The target is a peptidase S24/S26A/S26B/S26C domain-containing protein from Sphingobacterium.

Target sequence: MSHILPITIKNSVFFEHVLEYINAGKEVVFTVRGSSMSPFLKEKDLITVKPLKGITLKIGHIVLAYFENGYILHRIVRLDKQHVFLAGDANLVQIEKVERQSVIGFLCEATRNKKNVPLYTSRVMCFAQFWYYVRPVRRVWAKLFKRKINL

Starting nanobody, numbered sequentially along the chain: QVQLVESGGGLVQAGGSLRLSCAVSGRTSSVYGMGWFRQAPGKEREFVAGINLSGGSTYVADSAKGRFTISRDNAKNSVYLQMDSLKPEDTALYYCAALVVRESPSGSSVTIDIYWGQGTQVTVSS

A model of the two together, with the target as the first chain:
């Protein structure tokens, strides 16, 4: 089910261990659960998150961050000197504002069926940016289908 | 590599109590945490309670706080969920979960996996 990402597992044992290993300078490998980063990451993708040492954060990066007593793995959509603004690629409204120090790790690698999933190629970054900017259209579409289903 | 066996579920009247047990076997030295999740029909699996086996810290979801207690018995490699003041909304299939951590040979990375039991049904009647 939910692989320990924030909605269902706040202050969980999983996040205590992830934080400990990241702070010790280790890369952490775990499986994506849930669909908040669809279509770019999918259920059961194997991902590697590394410490921020040597990383300059920028728009389009996917990061592990602390938010509301849990951890989220979402894409940077805006940032300034003090804050990082995050959105899951499947989220239609939610934007999470976190302090820069709440960002604890950088998603550096993903595999699906033992094959590399490109994360930061120009093509992927452009599509991710497009996907984010058309959220108003996606919201309208989702509402229309929701009404249809409820009939 | 790690096997989880839940027990203790059943039918109980509202206000009653149950104690769930989860026995862990296999490569138990890789188990760094344990917890309980539940899933009612048509709903997503949700966290109920967890325990960090390294330091003994416990966590209980807001919906169960004050009513459920998680504990461990290292001698039996077992974790327990004591459920008191049960309500009909607690009716669900309860899953034990184990957090398994494996370090790479070089020590530069760790892999974290979750292993699940098959679940034990808890039904609370009014």
């Amino acid at each position: 089910m939910s692989h320990i990402l924030p909605i269902t597992i706040k202050n969980s044992v999983f996040f205590e261990h992830v934080l400990e290993y990241i702070n010790a300078g280790k890369e952490v490998v775990f499986t994506v659960r849930g669909s908040s980063m669809s279509p770019f990451l999918k259920e059961k993708d194997l991902i590697t998150v590394k410490p921020l040492k040597g990383i300059t954060l920028k728009i389009g990066h996917i990061v592990l961050a602390y938010f509301e007593n849990g951890y989220i793995l979402h894409r940077i959509v805006r940032l300034d000197k003090q804050h990082v603004f995050l959105a899951g690629d499947a989220n239609l409204v939610q934007i999470e504002k976190v302090e820069r120090q709440s960002v604890i790790g950088f998603l550096c690698e993903a595999t699906r069926n033992k094959k590399n999933v490109p994360l930061y190629t120009s093509r992927v970054m452009c599509f991710a940016q497009f996907w984010y900017y058309v959220r108003p259209v996606r919201r309208v579409w989702a509402k229309l289908f929701k009404r249809k289903i409820n009939l | 590599q790690v096997q989880l066996v839940e027990s203790g579920g059943g039918l109980v009247q509202a206000g009653g109590s149950l104690r769930l047990s989860c026995a862990v076997s296999g490569r138990t030295s890789s188990v760094y945490g344990m917890g309980w999740f539940r899933q009612a029909p048509g709903k997503e699996r949700e966290f109920v309670a967890g325990i960090n086996l390294s330091g003994g810290s416990t966590y209980v979801a807001d919906s169960a706080k004050g009513r459920f207690t998680i504990s461990r018995d290292n001698a039996k490699n077992s974790v327990y969920l004591q459920m008191d003041s049960l309500k009909p909304e607690d009716t669900a299939l309860y899953y034990c979960a184990a957090l398994v951590v494996r370090e790479s040979p070089s020590g530069s990375s760790v892999t974290i996996d979750i292993y699940w039991g098959q679940g034990t049904q808890v039904t609370v009647s009014s």

All structures and binding outcomes described here were predicted by computer, and none was measured experimentally.

The first step made the change G107D in the binder's CDR3, where the glycine backbone hydrogen-bonded to target K26. The design ranked far lower than the start and was dropped. It could not be placed reliably on the target. An acid near a lysine looks attractive, but the loop may need a backbone shape that only glycine adopts easily.

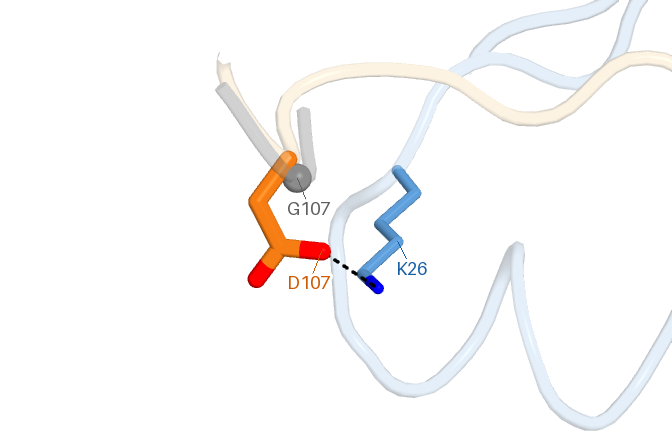
G107D beside target K26, with the old side chain in gray, the new one in orange and target residues in blue. Throughout, dashed lines are the polar contacts of just the one model drawn; the text goes by what most predictions agree on, which may be fewer bonds.

Y32L/N52L came next. In CDR1, Y32 lay against target H17 and hydrogen-bonded to it through the backbone, while N52 in CDR2 touched target V13 and hydrogen-bonded to E16 and H17. The modelled interaction got weaker, so the start remained the running best. No dependable binding arrangement emerged. Leucine cannot make asparagine's side-chain hydrogen bonds, a plausible cost, although the two changes were not separated.

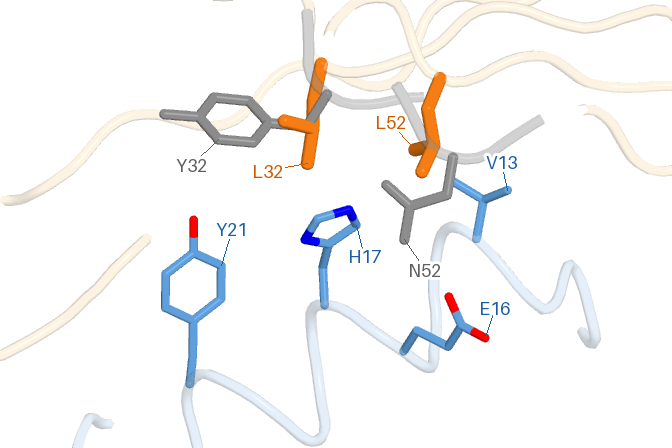
Y32L/N52L with target V13, E16, H17 and Y21.

S57R replaced a CDR2 serine that only grazed target E16. This design was predicted to bind more tightly and became the running best. The arginine also made little direct contact, but binder N52 now rested against E16. A positive charge near this acidic helix residue probably helped, even without a steady salt bridge at this stage.

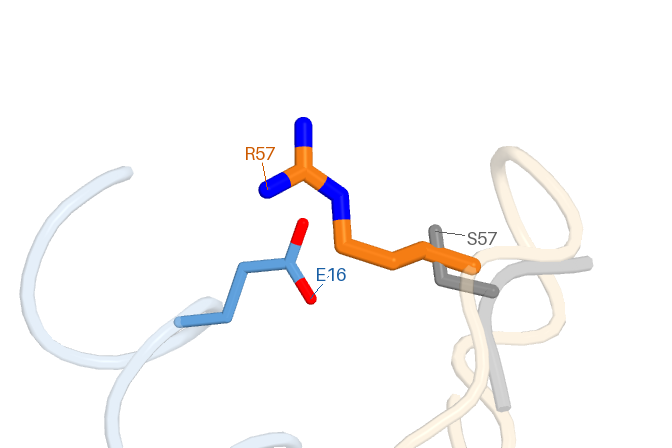
S57R with target E16.

Y115F removed the hydroxyl from a CDR3 tyrosine that had no consistent contact with the target. The change was expected to hurt and was not kept. The phenylalanine also stayed clear of the target, and the contacts do not explain the loss.

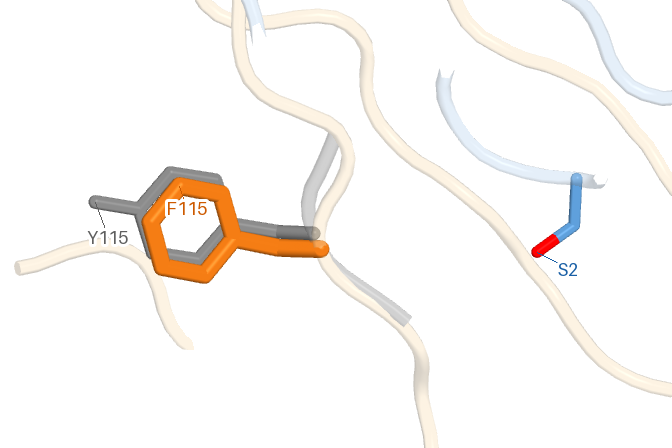
Y115F with target S2.

The following step, I51Y, altered a CDR2 residue in marginal contact with target V13. The ranking was essentially unchanged, and the isoleucine stayed. Tyrosine likewise only brushed V13, and binder N52 lost its packing against E16. This side chain probably faces into the nanobody, where extra bulk offers the target little.

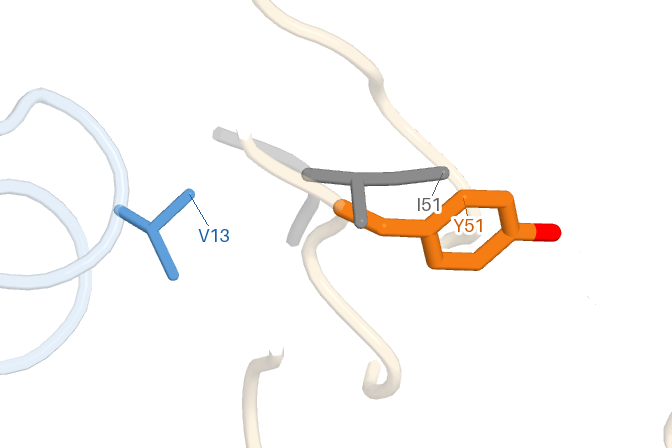
I51Y with target V13.

Y59N/G107Y involved both CDR2 and CDR3. Y59 covered target S12 and V13 and hydrogen-bonded to E16, and the G107 backbone bonded to target K26. The result was expected to be a much weaker binder and was discarded. Its position on the target was uncertain. Either the loss of the ring at 59 or the loss of glycine at 107 could have been responsible, the latter echoing G107D.

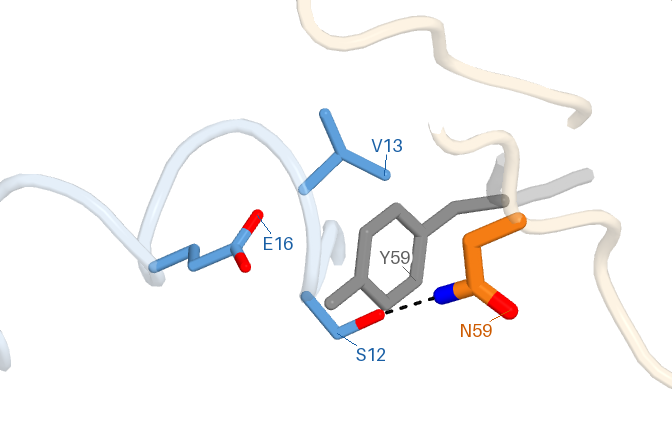
Y59N with target S12, V13 and E16.

G33L added a side chain in CDR1, where glycine had scarcely reached target V13. It ranked lower than the running best, which kept its glycine. The binder shifted, bringing L33, F37 and A97 against target F14 and F47 against V13. However, the Y32 backbone bond to H17 disappeared, as did N52's hold on E16. The leucine apparently took up room the helix needed, and the new hydrophobic contacts did not compensate.

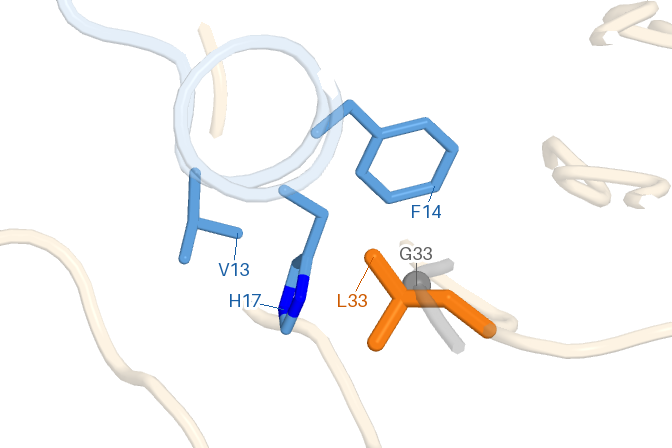
G33L with target V13, F14 and H17.

S108R/I114D changed two CDR3 residues. S108 paired backbone to backbone with target E27, and I114 lightly touched target N11 and F14. The modelled interaction got stronger, and both changes joined S57R in the running best. R108 preserved the backbone pairing and D114 formed a salt bridge with target R33, while binder L99 lost contact with H17. The salt bridge is the most visible explanation, but arginine near the acidic E27 may also have contributed, and neither change was tried alone.

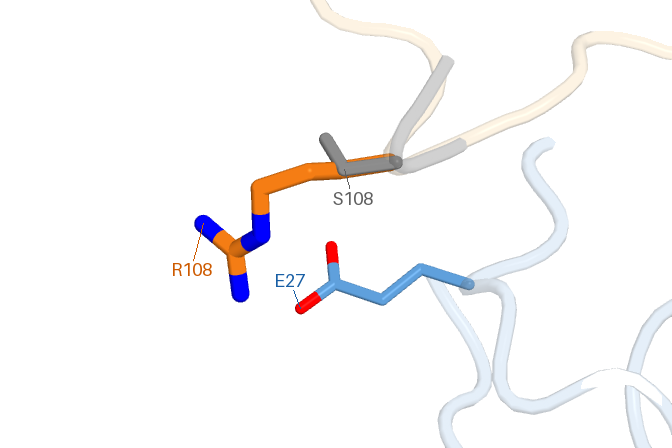
S108R with target E27.

V110L lengthened a CDR3 side chain that sat against target Y21, at a position whose backbone paired with the target strand at E27 and V29. The design was predicted to bind much more weakly and was set aside. Leucine kept those contacts and also reached H17, but the binder moved. Its I112 gained target F30, while Y32 lost the bond to H17, N52 its packing on E16 and Y59 its contact with S12. Valine's compact, beta-branched shape suits a strand and probably fitted better beside the helix.

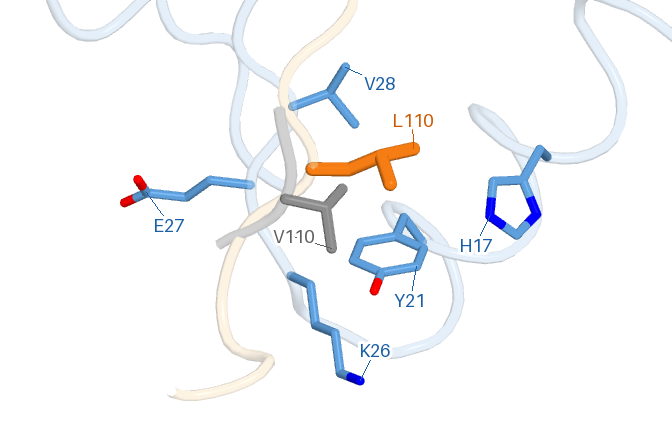
V110L with target H17, Y21, K26, E27 and V28.

Y59S shortened the CDR2 tyrosine that spanned target S12, V13 and E16 and hydrogen-bonded to E16. This was expected to hurt, and the tyrosine was retained. Serine touched only V13. The binder settled differently, picking up target P6, T8 and F30, but L99 left V13 and T111 left V29. Serine has a hydroxyl too, but it evidently lacked the reach to bond to E16 and the surface to cover the helix.

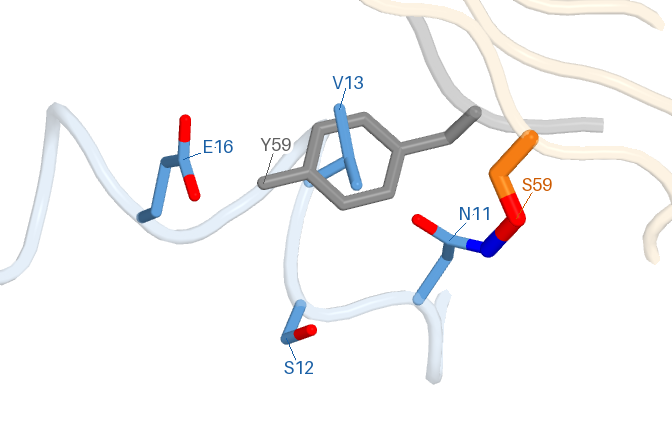
Y59S with target N11, S12, V13 and E16.

T111S took a methyl group from the CDR3 threonine resting on target V29. The ranking fell sharply, and the running best stood. Serine still touched V29, yet the binder slid into new contacts with target I7, T8 and I9, and both Y32 and N52 lost their hydrogen bonds to H17. Threonine favors an extended backbone more than serine does, so it may have steadied the strand that positions the rest of the binder.

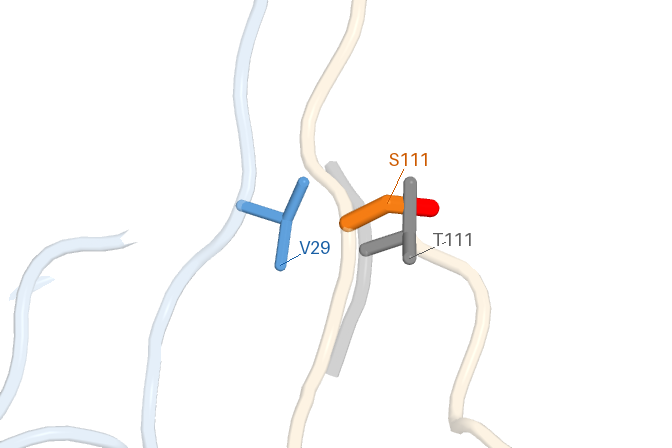
T111S with target V29.

S54F/Y59W put larger aromatic residues in CDR2. S54 had only skimmed target H17, whereas Y59 lay over target S12, V13 and E16 and hydrogen-bonded to E16. The pair was expected to make a weaker binder and was not carried forward. F54 found no lasting partner. W59 kept V13 and E16 but lost S12 and the hydrogen bond, and binder N52 lost its bond to H17 and its packing on E16. The missing tyrosine hydroxyl may have mattered, though F54 could share the blame.

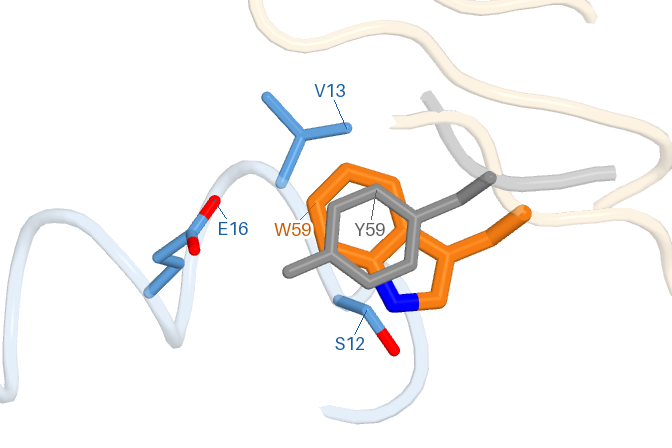
Y59W with target S12, V13 and E16.

R57L replaced the CDR2 arginine, which by now formed a salt bridge with target E16. The modelled interaction got much weaker, so arginine stayed. Leucine made no regular contact with the target, binder N52 let go of E16, and the Y32 backbone bond to H17 was lost. Since arginine outperformed both serine and leucine, its charge and reach probably secured the surrounding polar contacts.

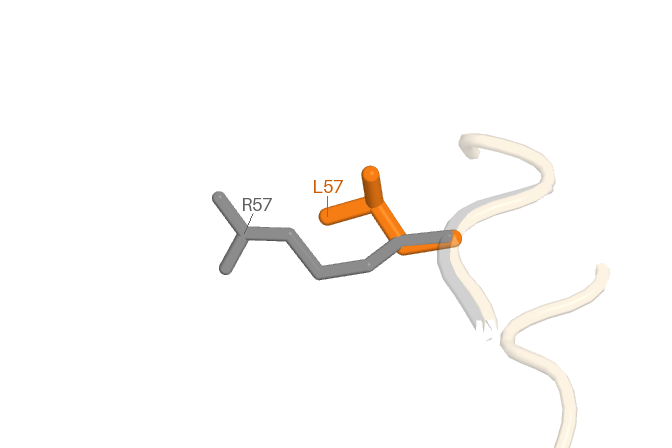
R57L, with the old binder superimposed on the new pose and no target residue near enough to draw.

G50L introduced a side chain in CDR2, at a glycine that was just within reach of target V13. The design ranked far below the running best and was dropped. Leucine did pack against V13, but the binder was displaced, losing Y32's bond to H17, N52's packing on E16 and Y59's contact with S12. As at position 33, the space left by glycine seemed to let the helix sit close.

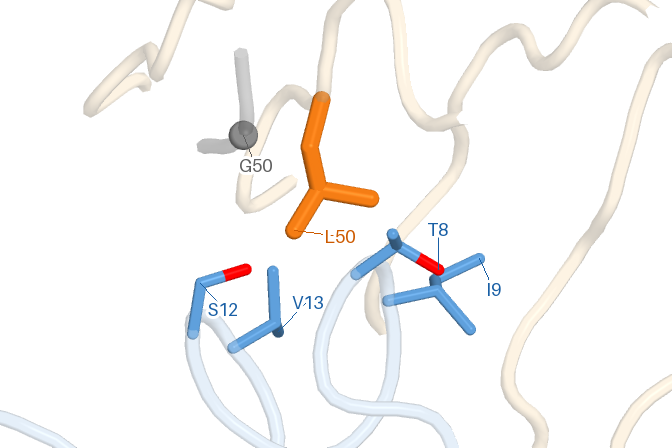
G50L with target T8, I9, S12 and V13.

In Y32F/R108Y, the CDR1 tyrosine had leaned on target H17 and bonded to it through the backbone, and the CDR3 arginine had paired its backbone with target E27. Weaker binding was predicted, and neither change was kept. F32 touched V13 and H17 but lacked the backbone bond, and binder N52 no longer packed against E16. Y108 maintained the pairing with E27. The lost bond or the lost positive charge could each account for the decline.

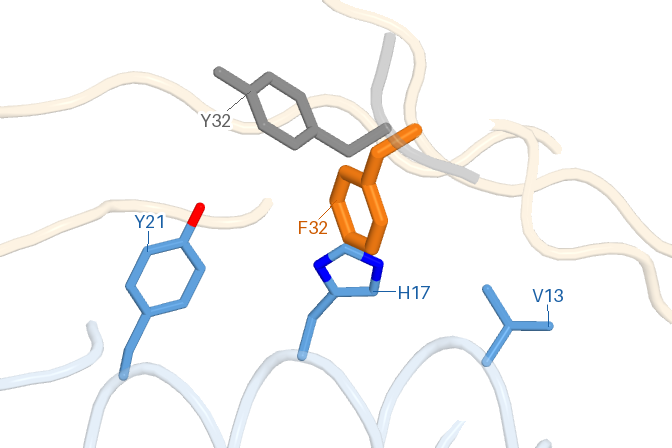
Y32F with target V13, H17 and Y21.

Y32K changed that CDR1 tyrosine alone, again with its packing and backbone bond to target H17 at stake. It ranked higher and became the running best. Lysine preserved both interactions, so the ring was not needed for them. Its long, flexible chain may lie comfortably along the histidine, but the unchanged contacts leave the gain unexplained.

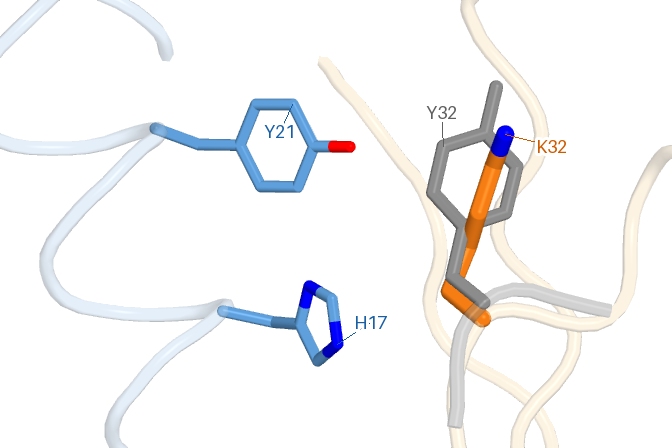
Y32K with target H17 and Y21.

V110W enlarged the CDR3 valine that nestled against target Y21 and V28 and paired its backbone with E27 and V29. The change was expected to hurt, and valine remained. Tryptophan kept the pairing and Y21 but traded V28 for K26. Binder E103 lost its salt bridge to K26, and T111 came off V29. The ring probably crowded its neighbors, although size alone cannot be the whole story, because the smaller leucine had cost more.

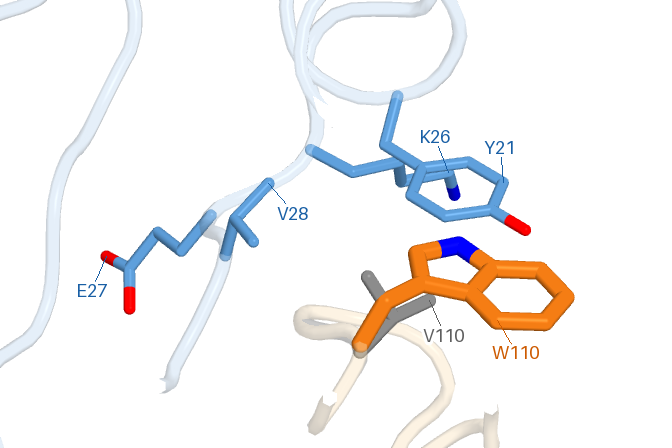
V110W with target Y21, K26, E27 and V28.

K32D/G33V altered adjacent CDR1 residues. K32 packed against target H17 and bonded to it through the backbone, and G33 made only glancing contact with target V13 and H17. The design was expected to be a far weaker binder and was discarded. D32 hydrogen-bonded to H17 and Y21, and V33 pressed on F14 and H17. The binder shifted, with F37 meeting F14 and F47 meeting V13, while N52 lost its bond to E16, L99 left V13 and I112 exchanged F14 for V18. The resemblance to G33L points to crowding at 33, though the charge reversal at 32 may have added to it.

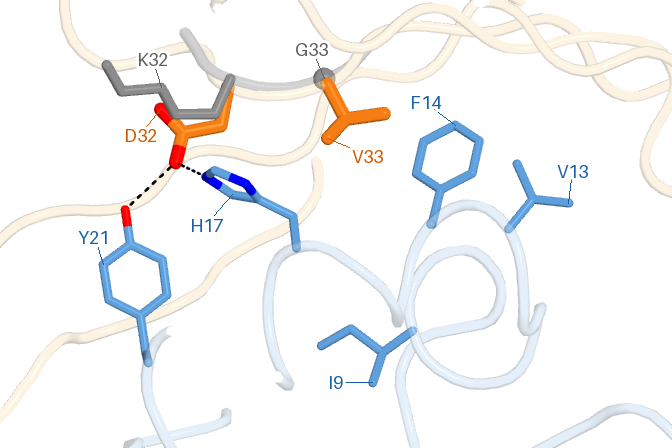
K32D/G33V with target I9, V13, F14, H17 and Y21.

The best design overall carried Y32K/S57R/S108R/I114D. It ranked far higher than the start, and its interface was predicted with confidence.

Its sequence: QVQLVESGGGLVQAGGSLRLSCAVSGRTSSVKGMGWFRQAPGKEREFVAGINLSGGRTYVADSAKGRFTISRDNAKNSVYLQMDSLKPEDTALYYCAALVVRESPSGRSVTIDDYWGQGTQVTVSS

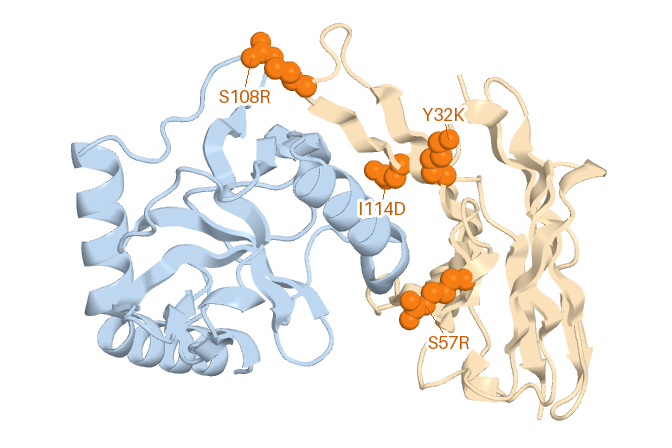
The final complex, with the target in pale blue, the binder in pale orange and the side chains that differ from the start as orange spheres.

The predictions favor a binder that holds the target's helix and the neighboring strand together. Along the strand, the backbones of binder residues 108, 110 and 112 pair with target E27 and V29. Beta-branched residues suit this stretch, with V110 against Y21 and V28, T111 against V29, and I112 against F14 and V28. Binder L99 and V101 extend the hydrophobic cover over V13, F14 and Y21, and framework F37 and F47 meet I9 and N11.

On the helix, target E16 and H17 call for polar partners. The favored set is N52 bonding to both, R57 supplying a positive charge for E16, Y59 offering a ring and a hydroxyl, and K32 lying along H17 with its backbone bond intact. Elsewhere, acidic binder residues complement target charges, E103 with K26 and D114 with R33, although D114 was only assessed together with R108.

The predictions argue against replacing the glycines at 33, 50 and 107, enlarging V110, trimming T111, or giving up R57, Y59 or Y115. Added hydrophobic contact was repeatedly a poor trade when it moved the binder and disturbed its hold on E16 and H17.